Student: How does a nanobody fit a patch of helices and loops where acidic, basic, aliphatic and aromatic side chains sit close together? That is the problem posed by this protein from Enterobacteriaceae, a putative regulator possibly of the C1 family.

The target, which may be a single domain, is: MNLGEYLHHSRITQKDFAEIVGVTQGMVSHVITGRAKLTGGKVLRWCEATGWVVTPHEIDSSTYPNPTDGIPVDYQANTQPTLGVDS

The starting nanobody is: DVQLQESGGGSVQAGGSLTLSCTASGLTSNNYVMGWYRQAPGKERELIATILSSGLIYYKDSVQGRFIITRDNTGDNTKSTVTLQMNRLKPEDTAVYYCNTAGGGDYYGTWGQGTRVTVSS

Modelled complex:
């Protein structure tokens, strides 16, 4: 799902989302319309703010060429690390 | 299937307090974002507070300083409980309050019935 679709279905305004991730509403608008490219570590903060419904691959496929790239392993699978028992 | 249940609504005098609760069940991971929304009569539903899985919190300006969102993930990654403590309530806070969640690569477009809050002057 792209960011624009996520905000529409979740009833989150571009202004609300901009404040959540610490940018301007204009920056959010430009990323959604393709006028600006969100890259690097900033991609991960925006994806986290959507609960990873919007993935790093969907925003920056050049840096994250596979659909699950950049998503923390614990968030991809229901596997809890166990201290002192795993090899 | 994620299921959402809001509770804690009621009627209160202006200046009073209420605590809302939201239980999300059927979660597939612990990476869910939880949000509180409200819809006043004749208005569109609006986001008023959110808490990210990292613990980062956002409040809309109209509620900042009066409302407190907290999250309890007590070791069961299929469940999450989020509360909204509402203080110094105003008649303008009268609305149906909804929670919603997103995570695990899914979004939840289905809303519950909400919990009604009425603040009288």
């Amino acid at each position: 799902m792209n960011l624009g679709e996520y905000l529409h279905h979740s009833r989150i305004t571009q202004k609300d989302f901009a404040e959540i991730v610490g940018v301007t509403q204009g920056m959010v608008s430009h990323v959604i319309t393709g006028r600006a490219k969100l890259t690097g570590g900033k991609v991960l903060r925006w994806c986290e703010a959507t609960g990873w419904v919007v993935t790093p691959h969907e925003i920056d496929s050049s840096t994250y060429p596979n659909p699950t790239d950049g998503i923390p392993v614990d968030y991809q699978a229901n596997t809890q690390p166990t201290l002192g028992v795993d090899s | 299937d994620v299921q959402l249940q809001e509770s804690g609504g009621g009627s209160v005098q202006a200046g009073g307090s209420l605590t809302l609760s939201c239980t999300a069940s059927g979660l597939t991971s612990n990476n869910y974002v939880m949000g509180w929304y409200r819809q006043a009569p004749g208005k569109e539903r609006e986001l008023i507070a959110t808490i990210l899985s990292s613990g980062l919190i956002y409040y809309k300006d109209s509620v900042q300083g009066r409302f407190i969102i907290t999250r309890d993930n007590t070791g069961d990654n299929t469940k999450s409980t989020v509360t909204l403590q509402m203080n110094r309530l105003k008649p303008e806070d009268t609305a149906v309050y909804y929670c919603n969640t997103a995570g695990g690569g899914d979004y939840y477009g289905t809303w519950g019935q909400g919990t009604r809050v009425t603040v009288s002057s």

Tutor: It has to cover greasy surfaces while leaving charged and polar groups suitable partners. The structures and outcomes here are model predictions, untested by experiment. Numbering runs sequentially along each chain, without an antibody scheme. Every swap is on the binder, and each step is compared with the baseline, the best design so far.

Student: What does T28→S do in CDR1?

Tutor: It is predicted to be harmless but no help, so the baseline stays. Threonine and serine both only graze target N78, which suggests the methyl group contributes little.

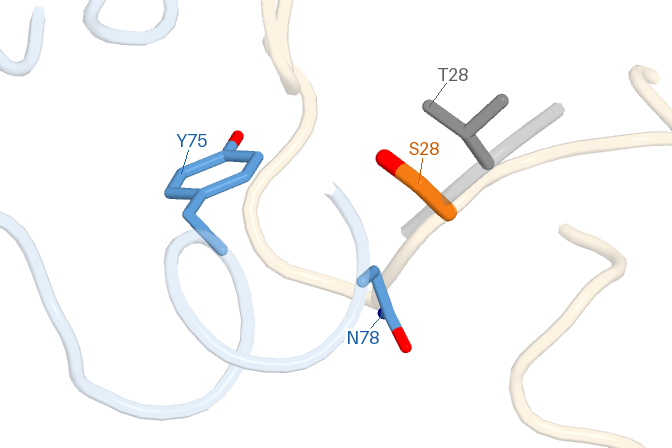
T28→S near target Y75 and N78, with the old side chain gray, the new one orange and target residues blue. In every panel, a dashed line is a polar contact in that particular model; the description keeps to bonds found in a majority of the models.

Student: What about Y58→E in CDR2 with D106→S in CDR3?

Tutor: That ranks far lower, with no reliable pose. Y58 hydrogen-bonds to target D16 and rests against E19 and I20, whereas D106 only brushes target V53. Putting glutamate beside two acids is the likelier problem, though the swaps are not separated.

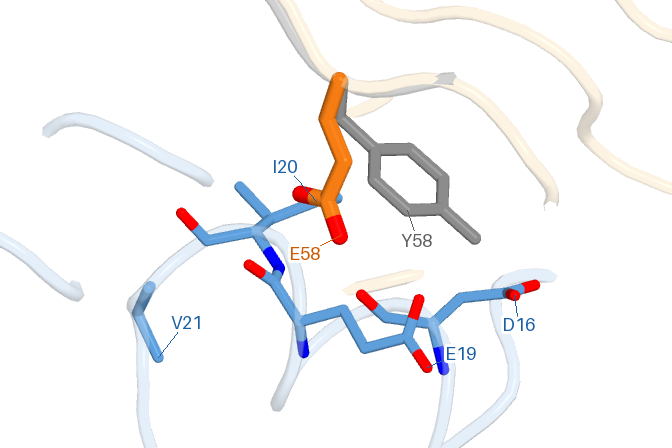
Y58→E laid onto the earlier pose, beside target D16, E19 and I20.

Student: And S29→V in CDR1?

Tutor: It ranks lower. Serine lightly touches target Y75, while valine finds no lasting partner, and framework Y37 loses its contact with target R11. These small changes do not clearly explain the drop.

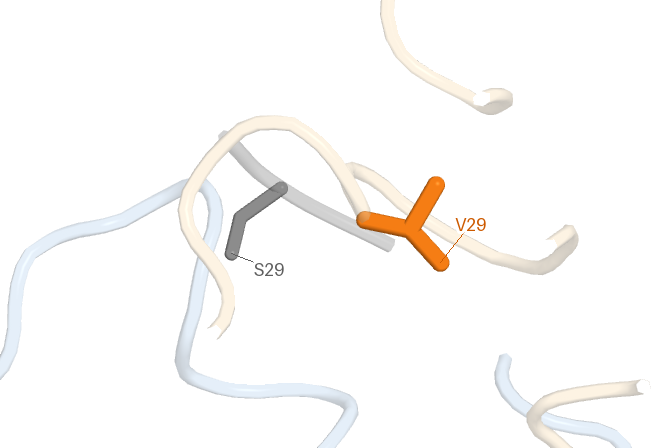
S29→V with the old binder laid onto the new pose and no target residue near enough to draw.

Student: How does N31→P fare in the same loop?

Tutor: It is predicted to be very harmful. N31 lies against target Y75, but with proline the complex cannot be placed confidently. Proline restricts the backbone and lacks an amide hydrogen, so it may distort CDR1.

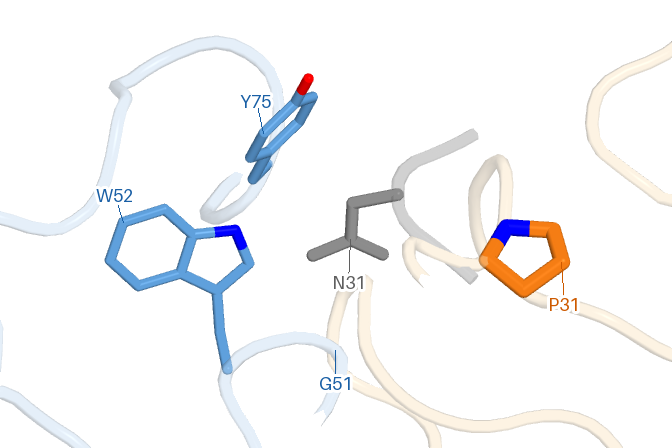
N31→P laid onto the earlier pose, near target G51, W52 and Y75.

Student: Suppose T28→G comes with T50→S in CDR2.

Tutor: The pair ranks lower. G28 loses the faint contact with target N78, and S50 only skims target I20, which threonine sits against. Binder Y32 replaces N31 on target Y75, and S54 loses its backbone hydrogen bond to target E48. Poorer coverage of I20 is plausible, but so is a looser CDR1.

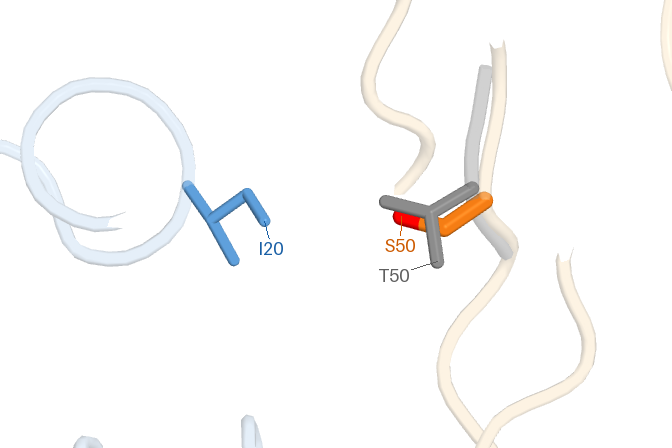
T50→S beside target I20.

Student: What happens with N31→I and D106→N?

Tutor: The ranking hardly moves, and neither is kept. I31 touches target D74 as well as Y75, and N106 brushes target V53 just as aspartate does. Binder L47 gains contact with target D16, while Y107 loses target M1. Position 31 seems to tolerate a hydrophobic side chain.

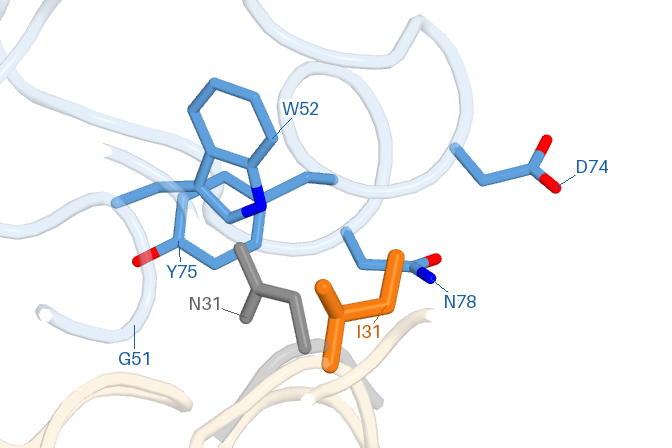
N31→I near target W52, D74 and Y75.

Student: Does G105→V in CDR3 change anything?

Tutor: It is predicted to be neutral and is left behind. Glycine skims target G51, W52 and V53, whereas valine skims M1. The backbone of binder T28 gains a hydrogen bond to target N78 and Y108 meets target H9, but Y107 leaves target M1. Contacts shift without an evident net gain.

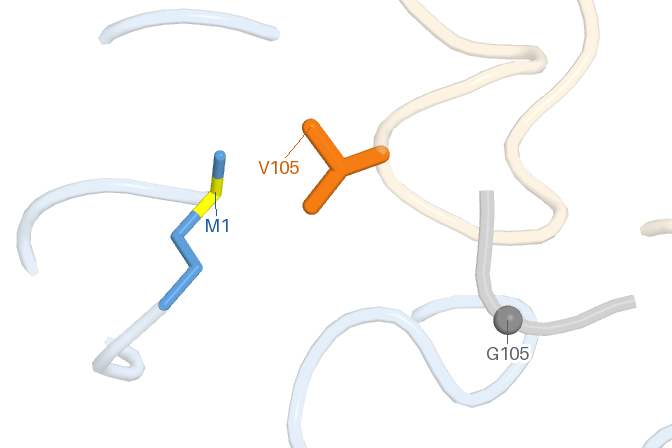
G105→V near target M1, with the old binder laid onto the new pose.

Student: What about N31→R?

Tutor: It ranks higher and becomes the baseline. Asparagine rests only on target Y75, while arginine also lies along W52, I71 and D74 and forms a salt bridge with D74. Binder Y108 gains target H9 too. Since isoleucine reaches D74 without benefit, arginine's length and positive tip probably make the difference.

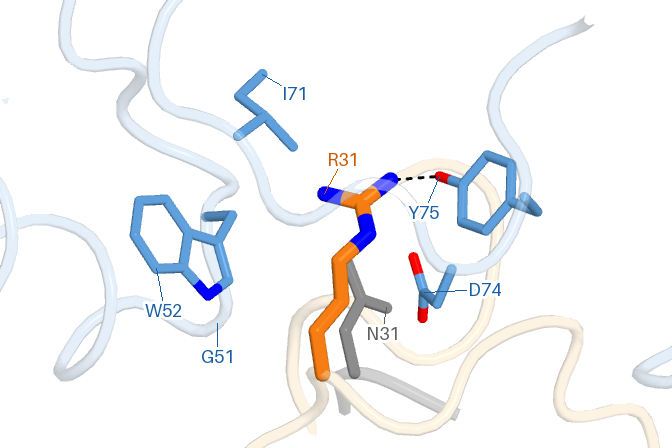
N31→R among target W52, I71, D74 and Y75.

Student: Next, what of N30→D and V33→M in CDR1, with S54→L in CDR2?

Tutor: Together they rank much lower and give no dependable pose. In the baseline, N30's backbone hydrogen-bonds to target D74, V33 sits against target G51, and S54 bonds to target E48 through both backbone and side chain. Aspartate might repel D74, methionine might crowd G51, and leucine has no hydroxyl for E48. Any could be responsible.

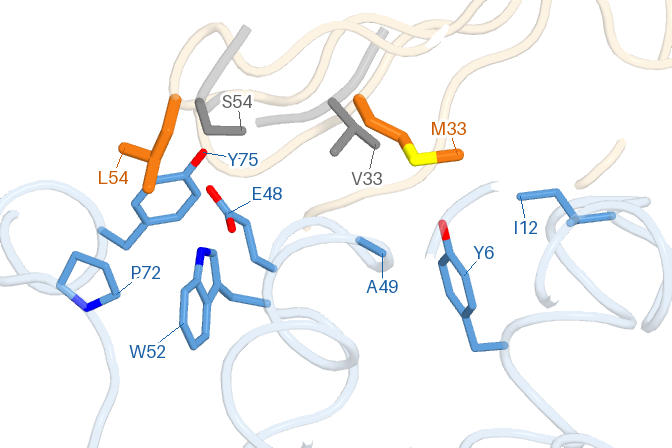
V33→M and S54→L near target Y6, E48, A49 and W52.

Student: And L52→R and S53→Y in CDR2, plus A102→H in CDR3?

Tutor: These are predicted to be very harmful, leaving the docking uncertain. L52 covers target I20, E48 and A49, S53 grazes target E48 and W52, and A102 nestles against target Y6. The swaps put charge on a partly greasy patch and enlarge two small residues, so the cause cannot be singled out.

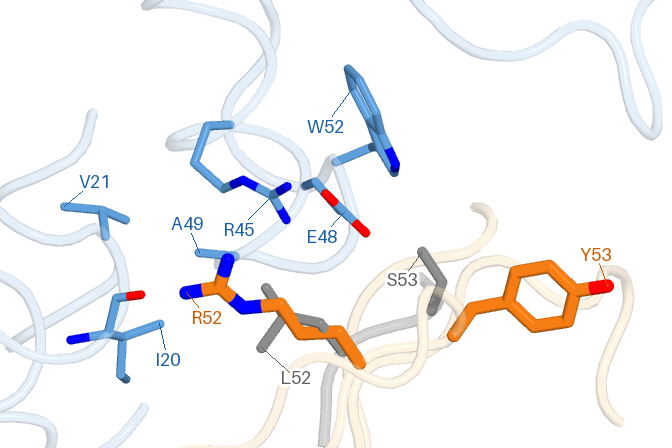
L52→R and S53→Y laid onto the earlier pose, near target I20, R45, E48, A49 and W52.

Student: Position 58 faces acids. How does Y58→R do?

Tutor: It ranks far lower, and no convincing pose emerges. Tyrosine spreads across target D16, E19 and I20 while hydrogen-bonding to D16. Variants with either charge here fall sharply, which suggests the ring's shape matters more than charge matching.

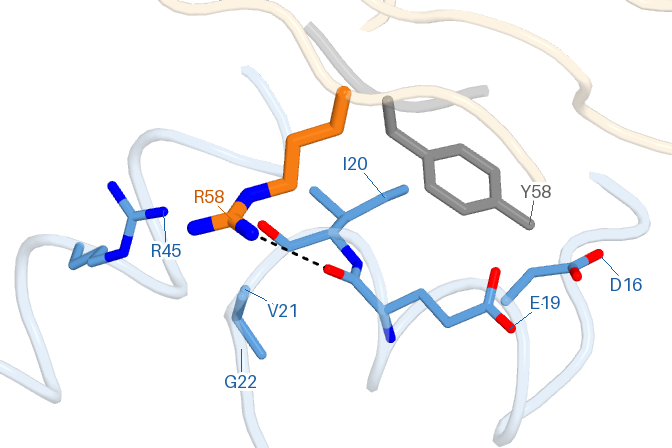
Y58→R near target D16, E19 and I20.

Student: What if S29→N, L52→I and Y58→G come together?

Tutor: The design ranks far lower, without a trustworthy pose. S29 now rests on target Y75 in the baseline, and L52 and Y58 both touch target I20. Glycine removes the ring entirely, and isoleucine branches closer to the backbone than leucine. Both could spoil the fit around I20, and asparagine's effect is hidden.

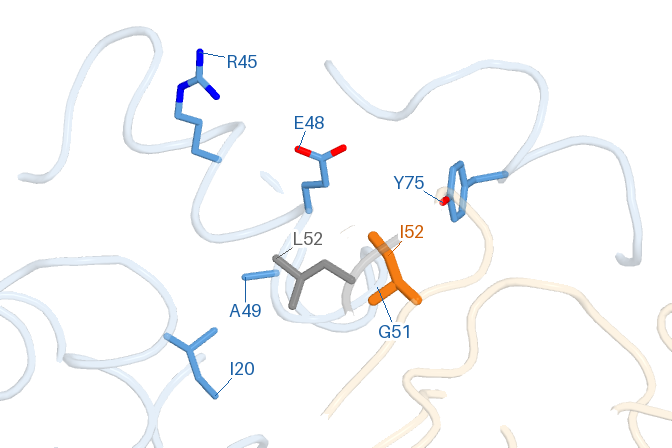
L52→I near target I20, R45, E48 and A49.

Student: How about V33→D, with G105→R and Y107→F in CDR3?

Tutor: The set is predicted to be very harmful, and the binder has no well-defined placement. V33 contacts target G51, G105 has no consistent partner, and Y107 leans on target V53. Burying aspartate in valine's place could be costly, but the added arginine or missing hydroxyl may also matter.

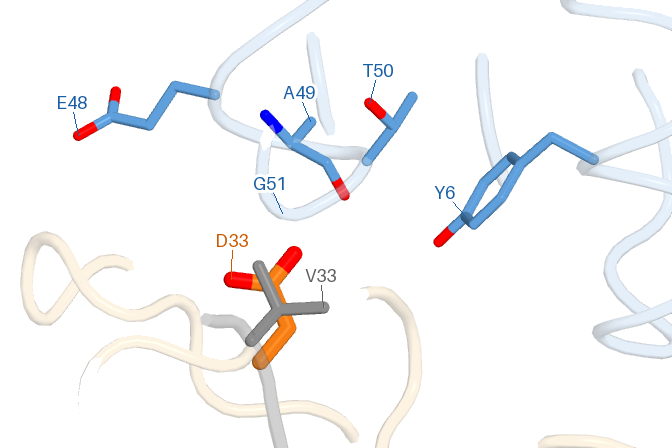
V33→D near target Y6, A49, T50 and G51.

Student: What comes of S29→A, Y58→F and A102→P?

Tutor: They rank lower, and the pose moves. A29 loses target Y75. F58 still covers target D16, E19 and I20 but cannot hydrogen-bond to D16, and P102 touches target T50 as well as Y6. Binder R31 loses target W52, and Y37 loses its packing against target S10 and R11. The surviving pose fits a role for the ring at 58, though the drop cannot be assigned to one swap.

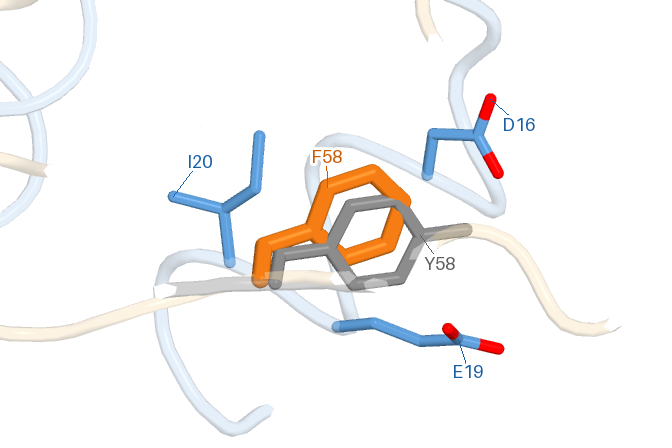
Y58→F beside target D16, E19 and I20.

Student: And G104→R with G109→A, both in CDR3?

Tutor: This pair is predicted to be helpful and joins R31 in the baseline. Neither glycine has a persistent target contact. R104 lies against target W52, I71 and Y75, makes a backbone-to-backbone hydrogen bond with G51, and forms another backbone-mediated bond with Y75. A109 touches target S10 and hydrogen-bonds to it through backbone. Binder Y58 gains a hydrogen bond to target E19, while Y37 loses its packing against target S10. Arginine suits aromatic surfaces, and replacing glycines may steady the loop, so both could contribute.

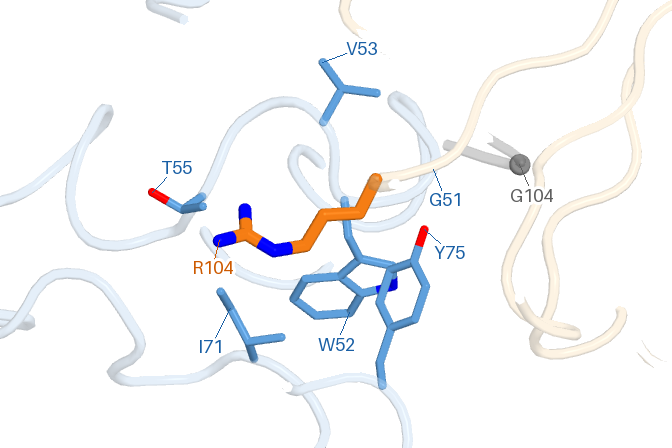
G104→R near target G51, W52, I71 and Y75, with the old binder laid onto the new pose.

Student: What do R31→P, L56→I in CDR2, and A102→H do?

Tutor: They rank much lower. P31 gives up the salt bridge to target D74 and the contacts with W52, P72 and Y75. I56 loses leucine's contact with target R45, and H102 only grazes target Y6, T50 and G51. Binder S53 and Y108 pick up target Y75 and M1 respectively, but S29, V33 and Y58 lose target Y75, T50 and I20. Proline is the leading suspect, being harmful at 31 on its own.

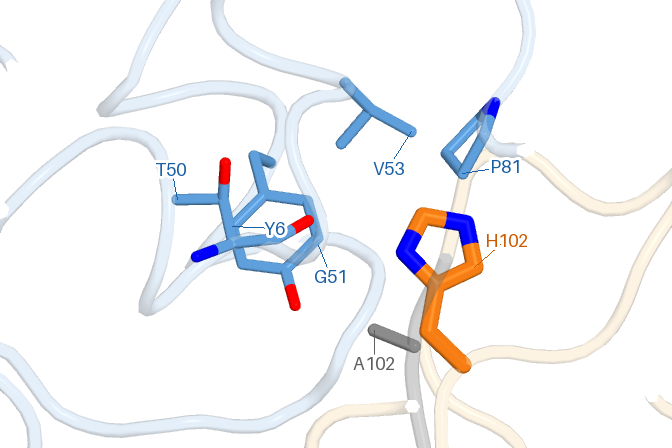
A102→H near target Y6, T50 and G51.

Student: What about S29→N, T50→Y and L52→F?

Tutor: The trio ranks higher and is carried forward. N29 keeps serine's contact with target Y75. Y50 stays against target I20 and adds a hydrogen bond to the backbone of A49. F52 reaches target I20 and R45, beyond the E48 and A49 that leucine touches in this baseline. Binder R104 gains a hydrogen bond to the backbone of target W52, while V33 loses target T50 and Y58 loses target I20. The larger rings plausibly fill this patch better, though no swap is isolated.

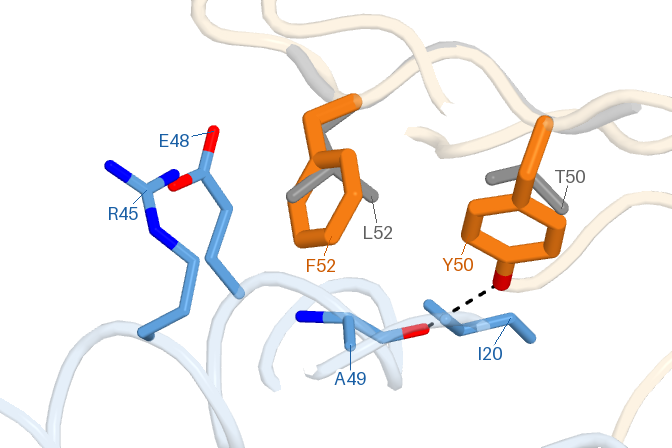
T50→Y and L52→F beside target I20, R45, E48 and A49.

Student: Which design is best overall?

Tutor: This last one, combining S29→N, N31→R, T50→Y, L52→F, G104→R and G109→A. It ranks far higher than the start, and its interface is predicted with confidence.

Its sequence is: DVQLQESGGGSVQAGGSLTLSCTASGLTNNRYVMGWYRQAPGKERELIAYIFSSGLIYYKDSVQGRFIITRDNTGDNTKSTVTLQMNRLKPEDTAVYYCNTAGRGDYYATWGQGTRVTVSS

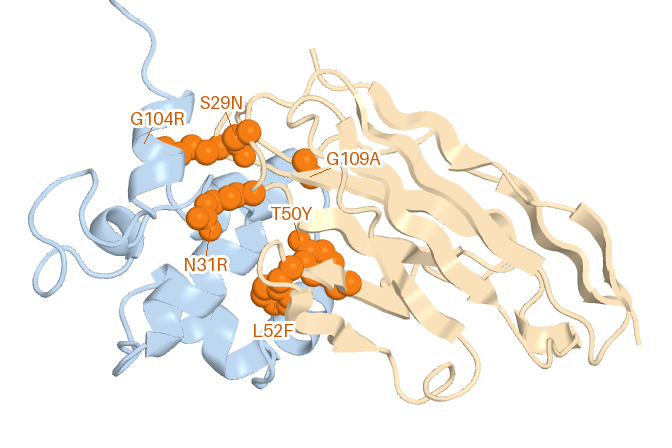
The whole final complex, with the target pale blue, the binder pale orange and side chains that differ from the start shown as orange spheres.

Student: So what does this target want from a binder?

Tutor: The predictions favor long, positive side chains at binder 31 and 104, lying against target W52 and Y75, with R31 pairing with target D74. Arginine at 31 is the only gain traced to a single swap.

On the helices, they favor aromatic rings at binder 50 and 52 around target I20 and A49, and tyrosine at 58 beside target D16 and E19. The best design also keeps serines at 53 and 54 bonded to target E48, L56 against target R45, and K60 paired with target E19. Compact V33 and A102 fit against target G51 and Y6, while Y108, A109 and W111 cover the stretch from target H9 to R11.

They disfavor proline at 31, valine at 29 and arginine at 58. With less certainty, because those swaps come in groups, avoid other replacements for Y58, charge at 33 or 52, less bulk at 50, more bulk at 102, and losing the hydroxyl at 54.